Client: The target is RNA 2',3'-cyclic phosphodiesterase from Lachnospiraceae: MRLFIAICFDDNMLDSLAEIQDDLRRCGVKGSYTPRENLHMTLAFIGEYDDPEQVVEVMQKVPLRSFSVKLSGYRPFRDMFFAEFEENESLKEYVKRLRKALLDEEISFDRKKFMPHVTLIRRADCTKGKAFLPEFQESDAMRVNGISLMKSEQGRHGMVYTEIGYVRAL

The starting design is a 75-residue minibinder: GLTPEEKKEAIKELEEEEGKVQAEFDALIAALKADGSPLAARLAKLAKSLWLYIAFQFSLQMPRLAPKSDYAYYH

Here is the predicted structure of the unmutated complex.
């Protein structure tokens, strides 16, 4: 199974992310817009792994206290657009502990420096450029009360993510 | 065309130049926000919108996307 650990969002945060996508679409930004059901923040990308139950057990061993995440804006990155988040030490500390726990259990994962983001658009392009991209509108913070283990599969019409494990905050 | 190594280096150079321009915009926006006037607030928002457009133009100059670090946390 292709696995990753993520924060999934409530309807209010999904609405805020969708509004950014809609603003970009109205400005003429082309690309593959991430479907609402696929919007997430990856905490650790494990990739192919044959024991998802072990991964859930590791997640359960890492204490999670609730914290809030708040959008700070969006930006292009290569051929993508990312939603970004306000600096969050609770999130950074949790991800450090989570990744260390995975390492201690010899579960391989992508070790790139953690950069909190949500991918909004892939293969972005703009055939009729505007001089200005849309202004980011402030949105409410979301309380993170748990994290998910996700299975990633290539579907006929794009990636399909299925939650196969969930660990709640204390 | 460019080799994979040359494409990676070209992307790195564009990202470095983008970072220099971003730093100038960040400083301008911070100064405008510190001013606190309604006009400065409007200018900060406009500067951010212009920066986002410029950043997008930098991104579009990448010679080859590495769109698939499919399993990388960028996805």
């Amino acid at each position: 199974m292709r696995l990753f650990i993520a924060i999934c969002f409530d309807d209010n945060m999904l609405d805020s992310l969708a509004e950014i996508q809609d603003d970009l679409r109205r400005c003429g930004v082309k690309g593959s817009y991430t479907p609402r059901e696929n919007l997430h923040m990856t905490l650790a990308f494990i990739g192919e792994y044959d024991d998802p139950e072990q991964v859930v057990e590791v997640m359960q061993k890492v204490p999670l206290r609730s914290f809030s995440v708040k959008l700070s804006g969006y930006r292009p990155f290569r051929d993508m657009f990312f939603a970004e988040f306000e600096e969050n030490e609770s999130l950074k500390e949790y991800v450090k502990r989570l990744r260390k726990a995975l390492l201690d259990e010899e579960i391989s994962f992508d070790r790139k420096k953690f950069m909190p983001h949500v991918t909004l658009i892939r293969r972005a392009d703009c055939t009729k450029g505007k001089a200005f991209l849309p202004e980011f509108q402030e949105s409410d913070a979301m309380r993170v009360n748990g994290i998910s283990l996700m299975k990633s599969e290539q579907g006929r019409h794009g990636m399909v993510y299925t939650e196969i494990g969930y660990v709640r905050a204390l | 065309g460019l080799t994979p190594e040359e494409k990676k280096e070209a992307i790195k150079e564009l990202e470095e130049e983008e970072g220099k321009v971003q730093a100038e915009f960040d400083a301008l926006i911070a100064a405008l926000k510190a001013d606190g006037s309604p006009l400065a607030a409007r200018l900060a928002k406009l500067a951010k919108s212009l920066w986002l457009y410029i950043a997008f133009q930098f991104s579009l100059q990448m010679p080859r996307l590495a769109p698939k670090s499919d399993y990388a946390y960028y996805h």

Consultant: Every structure and outcome here is computed, not measured in an assay.

Client: The binder's Leu50, in helix 2, rests against target Phe132. Is the L50R variant predicted to bind more tightly than the start?

Consultant: Yes, far more tightly, so it becomes the reference, the design we build on and compare against. Arg50 still meets Phe132 and adds a hydrogen bond to the backbone of target Ala131. Arginine's long stem probably stands in for leucine while its polar tip supplies the bond.

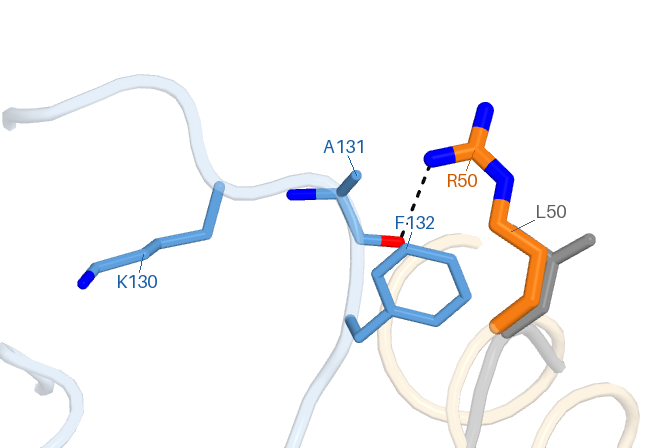
L50R near target Lys130, Ala131 and Phe132, with the old side chain gray, the new one orange and target residues blue. Here and below, any dashes link polar atoms that lie close in one sampled model; some don't hold up in repeat predictions, and the text doesn't count them.

Client: Binder Lys45 forms a salt bridge with target Glu135, and binder Asp70 grazes target Arg78 and Lys112. What do K45H and D70W together do to binding?

Consultant: They greatly weaken predicted binding, and the reference stays. The variant has no reliable placement on the target. Losing the charge pair or adding a bulky ring to the binder's tail could each be responsible.

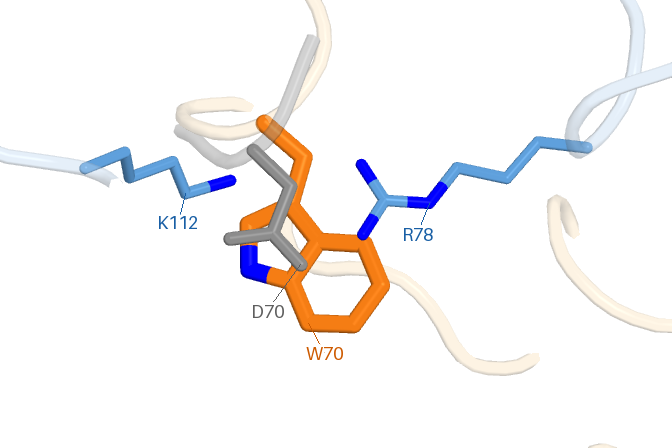
D70W beside target Arg78 and Lys112.

Client: Ile11, in the binder's helix 1, only brushes target Arg78. Does I11L favour binding or disfavour it?

Consultant: The prediction strongly disfavours it, so Ile11 stays. No convincing bound arrangement emerges, and so faint a contact doesn't explain so large a loss.

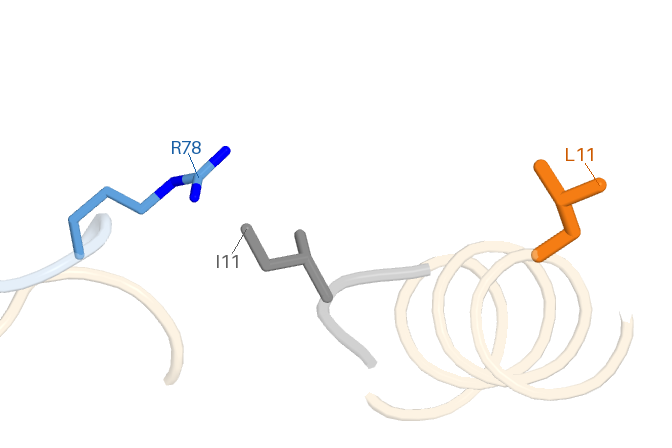
I11L near target Arg78, with the variant laid onto the reference's pose.

Client: Tyr74, in the binder's tail, nestles among target Phe77, Met80, Phe82, Met115 and His117, with a backbone hydrogen bond to Arg122. Is the interaction likely to be reinforced by Y74Q?

Consultant: No, it is likely to be badly undermined, and the reference stands. The variant's position is too uncertain to read contacts from. Glutamine may suit this largely hydrophobic patch poorly, though that doesn't establish that a ring is required here.

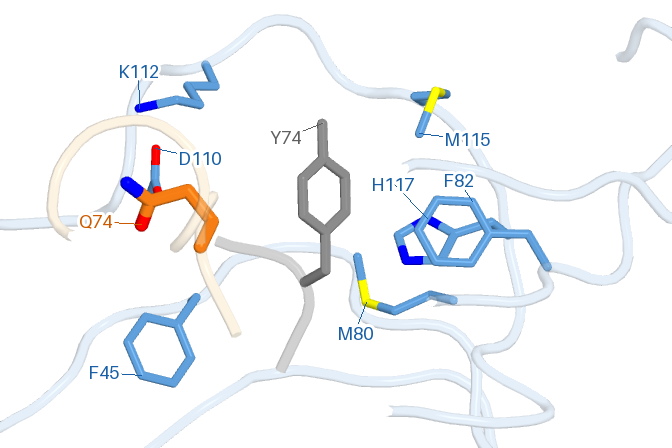
Y74Q overlaid on the reference's pose, near target Met80, Phe82, Met115 and His117.

Client: Binder Leu60 skims target Arg78, Ala124 and Asp125. Binder Tyr73 lies against target Asp110 and Lys112 and hydrogen-bonds to the Lys113 backbone. Does the variant with L60I and Y73F lose affinity?

Consultant: Yes, much of the predicted affinity is lost, and neither replacement is kept. There is no dependable pose to inspect. Phenylalanine lacks tyrosine's hydroxyl, and branched isoleucine suits a helix less well than leucine, but their effects can't be separated.

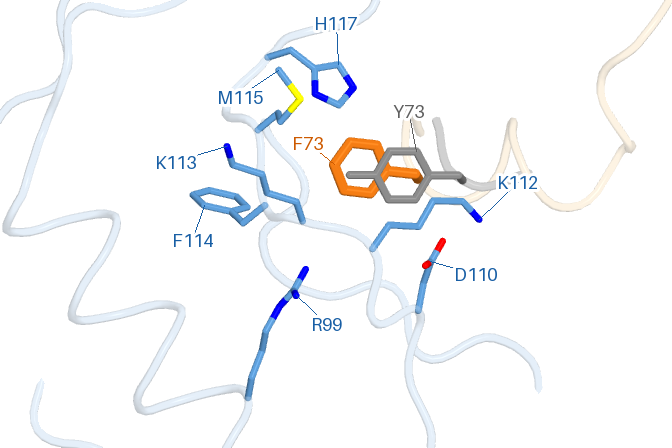
Y73F near target Asp110, Lys112 and Lys113.

Client: Binder Leu46 touches target Phe132, and binder Pro63 touches target Arg78 and Asp79. Does the variant with L46H and P63A bind more tightly than the reference?

Consultant: Yes, it is predicted to, and it becomes the reference. His46 only grazes Phe132, while Ala63 keeps proline's partners. Binder Ser59 gains a hydrogen bond to the target's Phe77 backbone, and binder Tyr53 loses touch with target Leu133. Removing proline may let helix 2 settle better, although neither replacement can be credited alone.

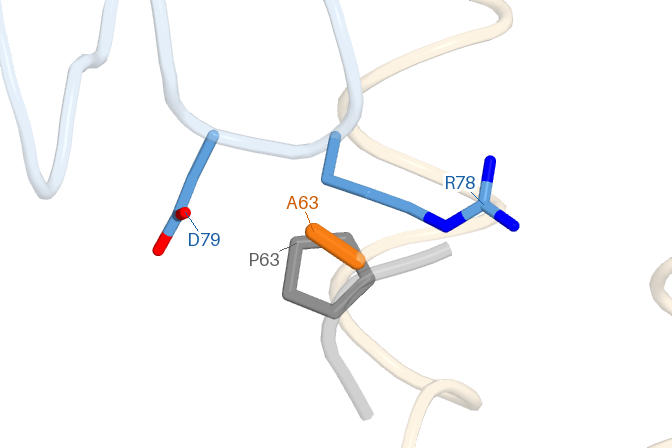
P63A beside target Arg78 and Asp79.

Client: Binder Ser59 sits against target Pro76, Phe77 and Arg78, hydrogen-bonding to the backbone of the latter two. What does S59Y do to binding?

Consultant: It sharply weakens modelled binding, so serine stays. Tyr59 keeps those neighbours and hydrogen-bonds to target Arg75, but both backbone bonds vanish. Binder Glu15 and Met62 also lose their hold on Arg78, as does binder Ala55 on Pro76. The broad, rigid ring probably pushes this stretch of the target away.

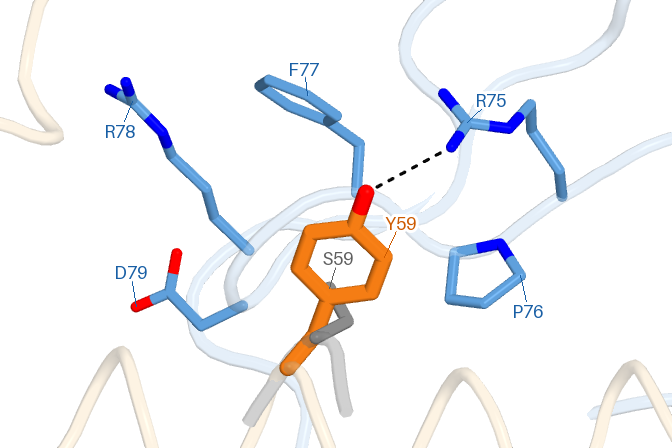
S59Y among target Arg75, Pro76, Phe77 and Arg78.

Client: Binder Ile11 is just within reach of target Arg78, and binder Leu52 leans on the target's Tyr74 and Leu133. Do I11D and L52W together favour binding or disfavour it?

Consultant: They heavily disfavour it in the prediction, and both are dropped. No trustworthy complex emerges. Tryptophan may crowd leucine's niche, but even a mild replacement at position 11 fares badly, so aspartate is suspect too.

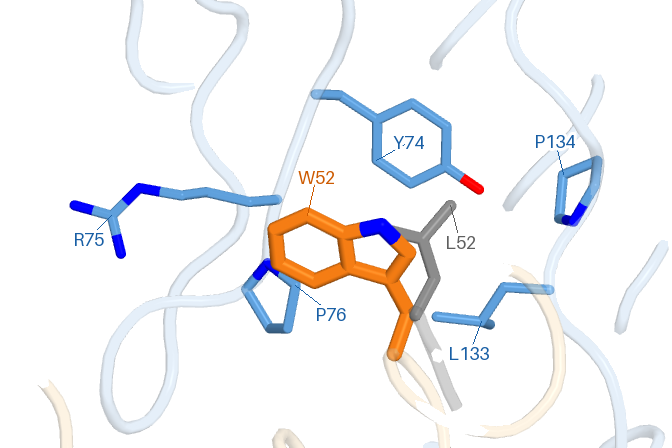
L52W near target Tyr74, Pro76 and Leu133.

Client: Binder Tyr73 now contacts target Asp110 and Lys112. Is Y73I likely to reinforce the interaction?

Consultant: No, it is likely left as is, and so is the reference. Ile73 touches the same pair, although binder Tyr53 loses a hydrogen bond to the target's Lys130 backbone. Neither ring nor hydroxyl seems essential at 73, which casts some suspicion on L60I in the earlier pair.

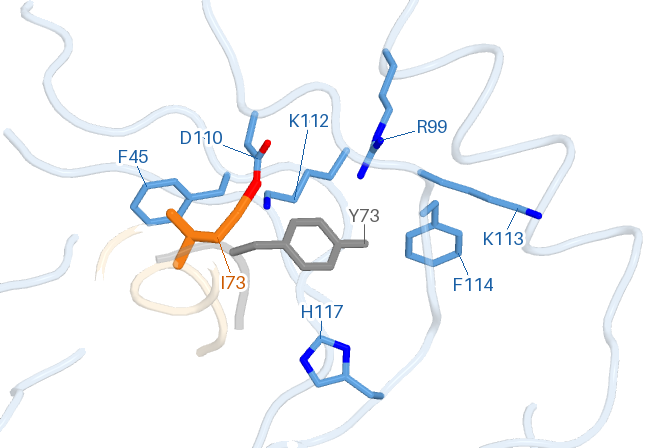
Y73I beside target Asp110 and Lys112.

Client: Binder His46 lightly touches target Phe132, while binder Ser59 holds the backbone of target Phe77 and Arg78. Does the variant with H46M and S59L lose affinity?

Consultant: Yes, computed affinity falls steeply, and the reference holds. The variant can't be placed with confidence. Leucine's side chain cannot make serine's hydrogen bonds, a plausible cause, though methionine may contribute.

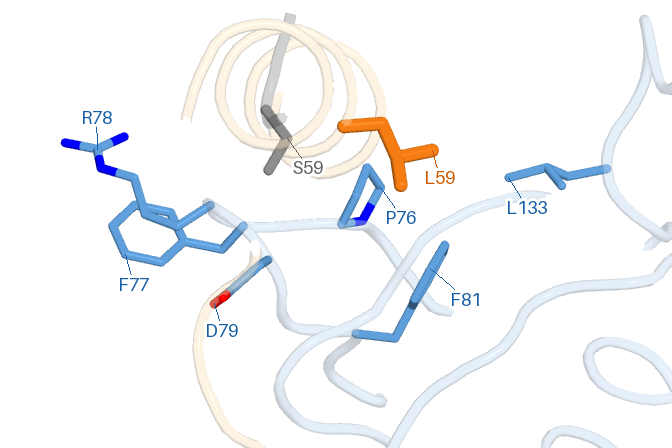
S59L superimposed on the reference's pose, near target Pro76, Phe77 and Arg78.

Client: Binder Lys45 pairs with target Glu135, and binder Ser59 lies along target Pro76 to Arg78. Could you advise me whether K45R with S59E weakens or strengthens the grip?

Consultant: The pair strengthens the predicted grip and gives us a new reference. Arg45 preserves the salt bridge to Glu135. Glu59 gives up the Phe77 backbone bond, keeps the one to Arg78 and adds a salt bridge with that arginine. Binder Tyr73 slips off target Lys112. The added charge pair is an appealing explanation, but K45R may share the credit.

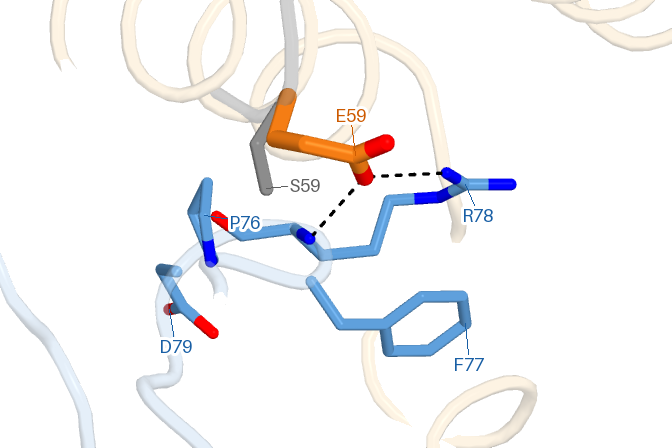
S59E beside target Pro76, Phe77, Arg78 and Asp79.

Client: The binder's terminal His75 touches target His40 and Phe45, with backbone hydrogen bonds to His40 and Thr42. Does the H75Q variant bind more tightly than the reference?

Consultant: No, predicted binding is essentially unchanged, so histidine stays. Gln75 trades those contacts for a backbone hydrogen bond to target Arg122, and binder Tyr73 regains target Lys112. The tail seems able to settle in more than one way.

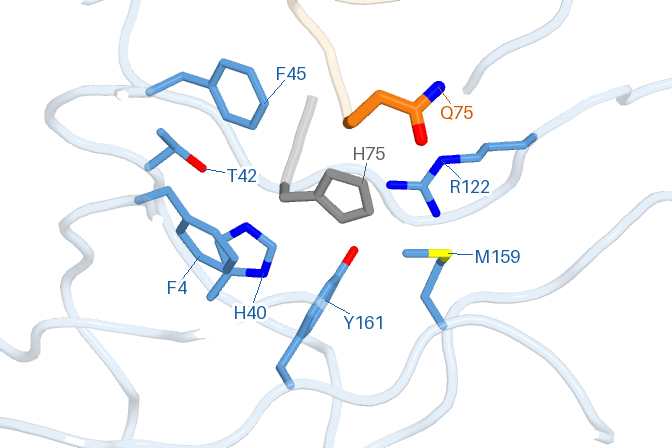
H75Q near target His40, Thr42, Phe45 and Arg122.

Client: Binder His46 rests on target Phe132, and binder Phe56 is surrounded by target Pro76, Phe81, Ala124, Asp125 and Leu133. What do H46L and F56I do to binding?

Consultant: They are expected to weaken it severely, and neither is carried forward. No credible pose results. Earlier references accommodate Leu46, so F56I is the likelier cause: isoleucine probably can't fill the space the ring occupies.

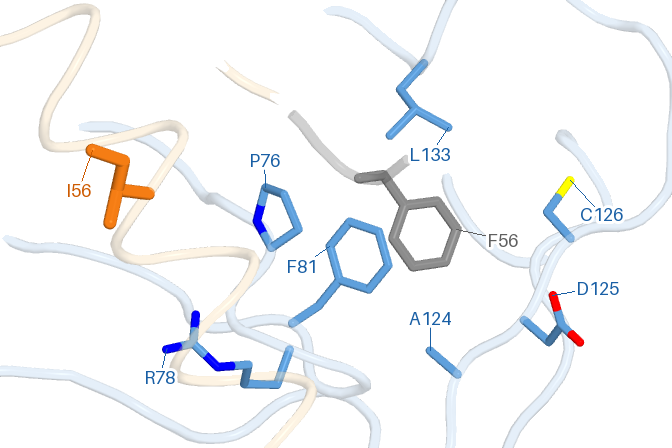
F56I laid onto the reference's pose, among target Pro76, Phe81, Ala124, Asp125 and Leu133.

Client: Binder Glu59 bridges to target Arg78, and binder Leu60 now touches target Asp79. Does combining E59K and L60Q favour binding or disfavour it?

Consultant: It strongly disfavours computed binding, leaving the reference in place. Lys59 touches only target Pro76, while Gln60 hydrogen-bonds to target Asp125. Binder Glu15, Met62 and Ala63 all lose Arg78. Lysine's positive charge probably repels that arginine, though L60Q's share is unknown.

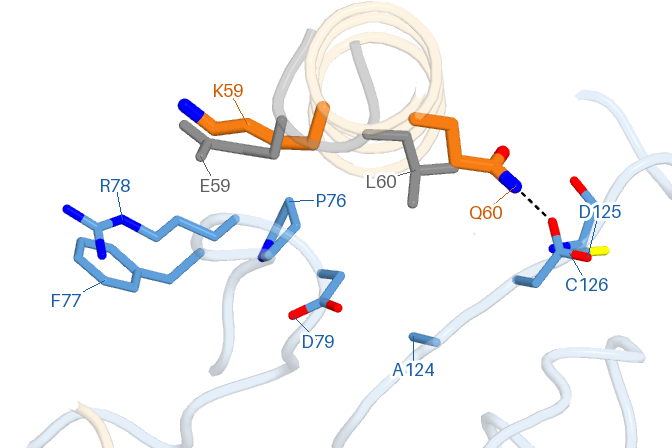
E59K and L60Q near target Pro76, Arg78, Asp79 and Asp125.

Client: Binder Ser49 touches target Phe132 and hydrogen-bonds to the Leu133 backbone through both side chain and backbone. Binder Met62 lies against target Arg78. Are S49D and M62V likely to reinforce the interaction?

Consultant: No, they likely undermine it, and both are set aside. Val62 still meets Arg78. Asp49 touches Phe132 and Leu133 and keeps the bond between backbones, but loses the side-chain bond and sits close to target Glu135. That loss and the neighbouring like charges may explain the result, without clearing valine.

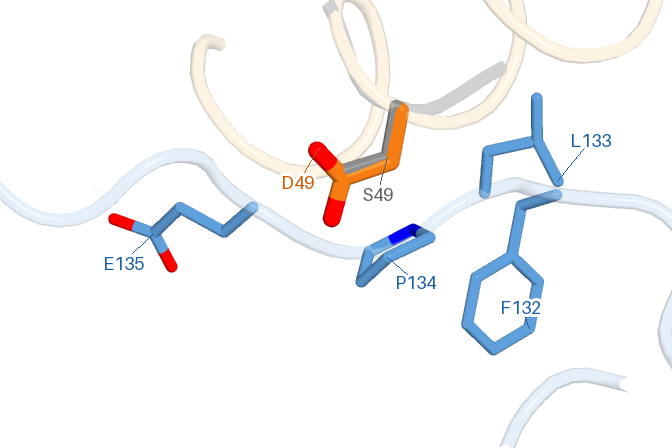
S49D beside target Phe132, Leu133 and Glu135.

Client: Binder Tyr74 now contacts target Met80, Phe82 and His117, with backbone hydrogen bonds to Thr119 and Arg122. Does the Y74T variant lose affinity?

Consultant: No, predicted affinity is preserved, and the reference is unchanged. Thr74 keeps only the Arg122 bond, but binder Tyr73 picks up target Phe82, Met115 and His117, apparently covering for the missing ring. The contacts don't show why Y74Q, on an earlier reference, fares so differently.

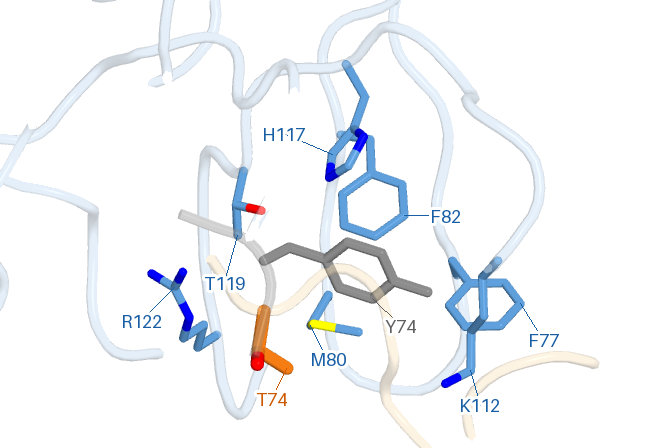
Y74T near target Met80, Phe82, His117 and Arg122.

Client: Binder Glu15 forms a salt bridge with target Arg78. Binder Arg50 lies on target Ala131 and Phe132 and bonds to the Ala131 backbone. Do E15P and R50H weaken or strengthen the grip?

Consultant: They weaken the modelled grip and aren't kept. Pro15 makes no steady target contact. His50 retains the hydrogen bond and Phe132 but no longer packs against Ala131, and binder Tyr53 loses target Lys130. The missing salt bridge, proline's strain on helix 1 and histidine's shorter reach could all contribute.

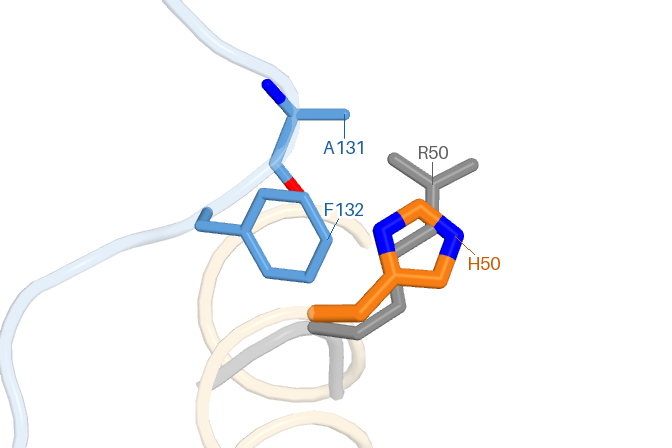
R50H beside target Ala131 and Phe132.

Client: Which design comes out best overall?

Consultant: The one carrying K45R, L46H, L50R, S59E and P63A. Its interface is confidently modelled, and it is predicted to bind far better than the start.

Its sequence is: GLTPEEKKEAIKELEEEEGKVQAEFDALIAALKADGSPLAARLARHAKSRWLYIAFQFELQMARLAPKSDYAYYH

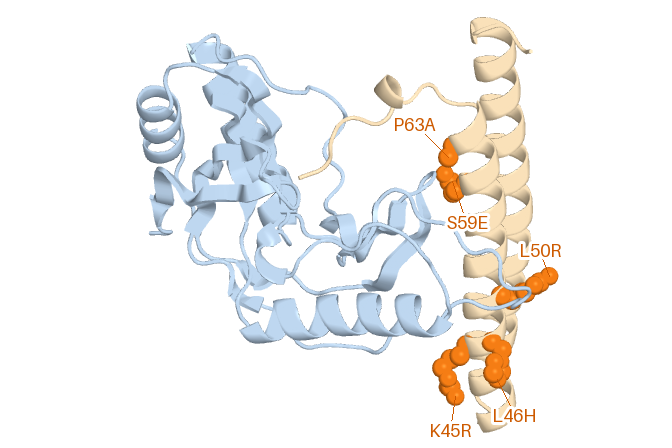
The final complex, with the target pale blue, the binder pale orange and side chains that differ from the start as orange spheres.

Client: What does this target want from a binder?

Consultant: The predictions favour a helix with a hydrophobic centre and polar anchors on either side. Binder Leu52, Ala55 and Phe56 cover the patch around target Pro76 and Leu133, with an aromatic ring apparently preferred at 56. On one side, binder Ser49, Arg50 and Tyr53 hydrogen-bond to the target backbone between Lys130 and Leu133, and a positive residue at binder position 45 pairs with target Glu135. Arginine at 50 is the only gain traced to a single replacement.

On the other side, the favoured design surrounds target Arg78 with binder Glu15, Glu59, Met62 and Ala63. Position 59 seems to need a side chain that can hydrogen-bond to the nearby target backbone, preferably an acidic one. The binder's tail tolerates Y73I, Y74T or H75Q individually, though it may need a ring against target Phe82 and His117.

The predictions argue against I11L, S59Y and Y74Q. Less certainly, because the evidence comes from paired replacements, they also discourage lysine or leucine at binder position 59, an acid at 49, tryptophan at 52, isoleucine at 56 and proline within the helices.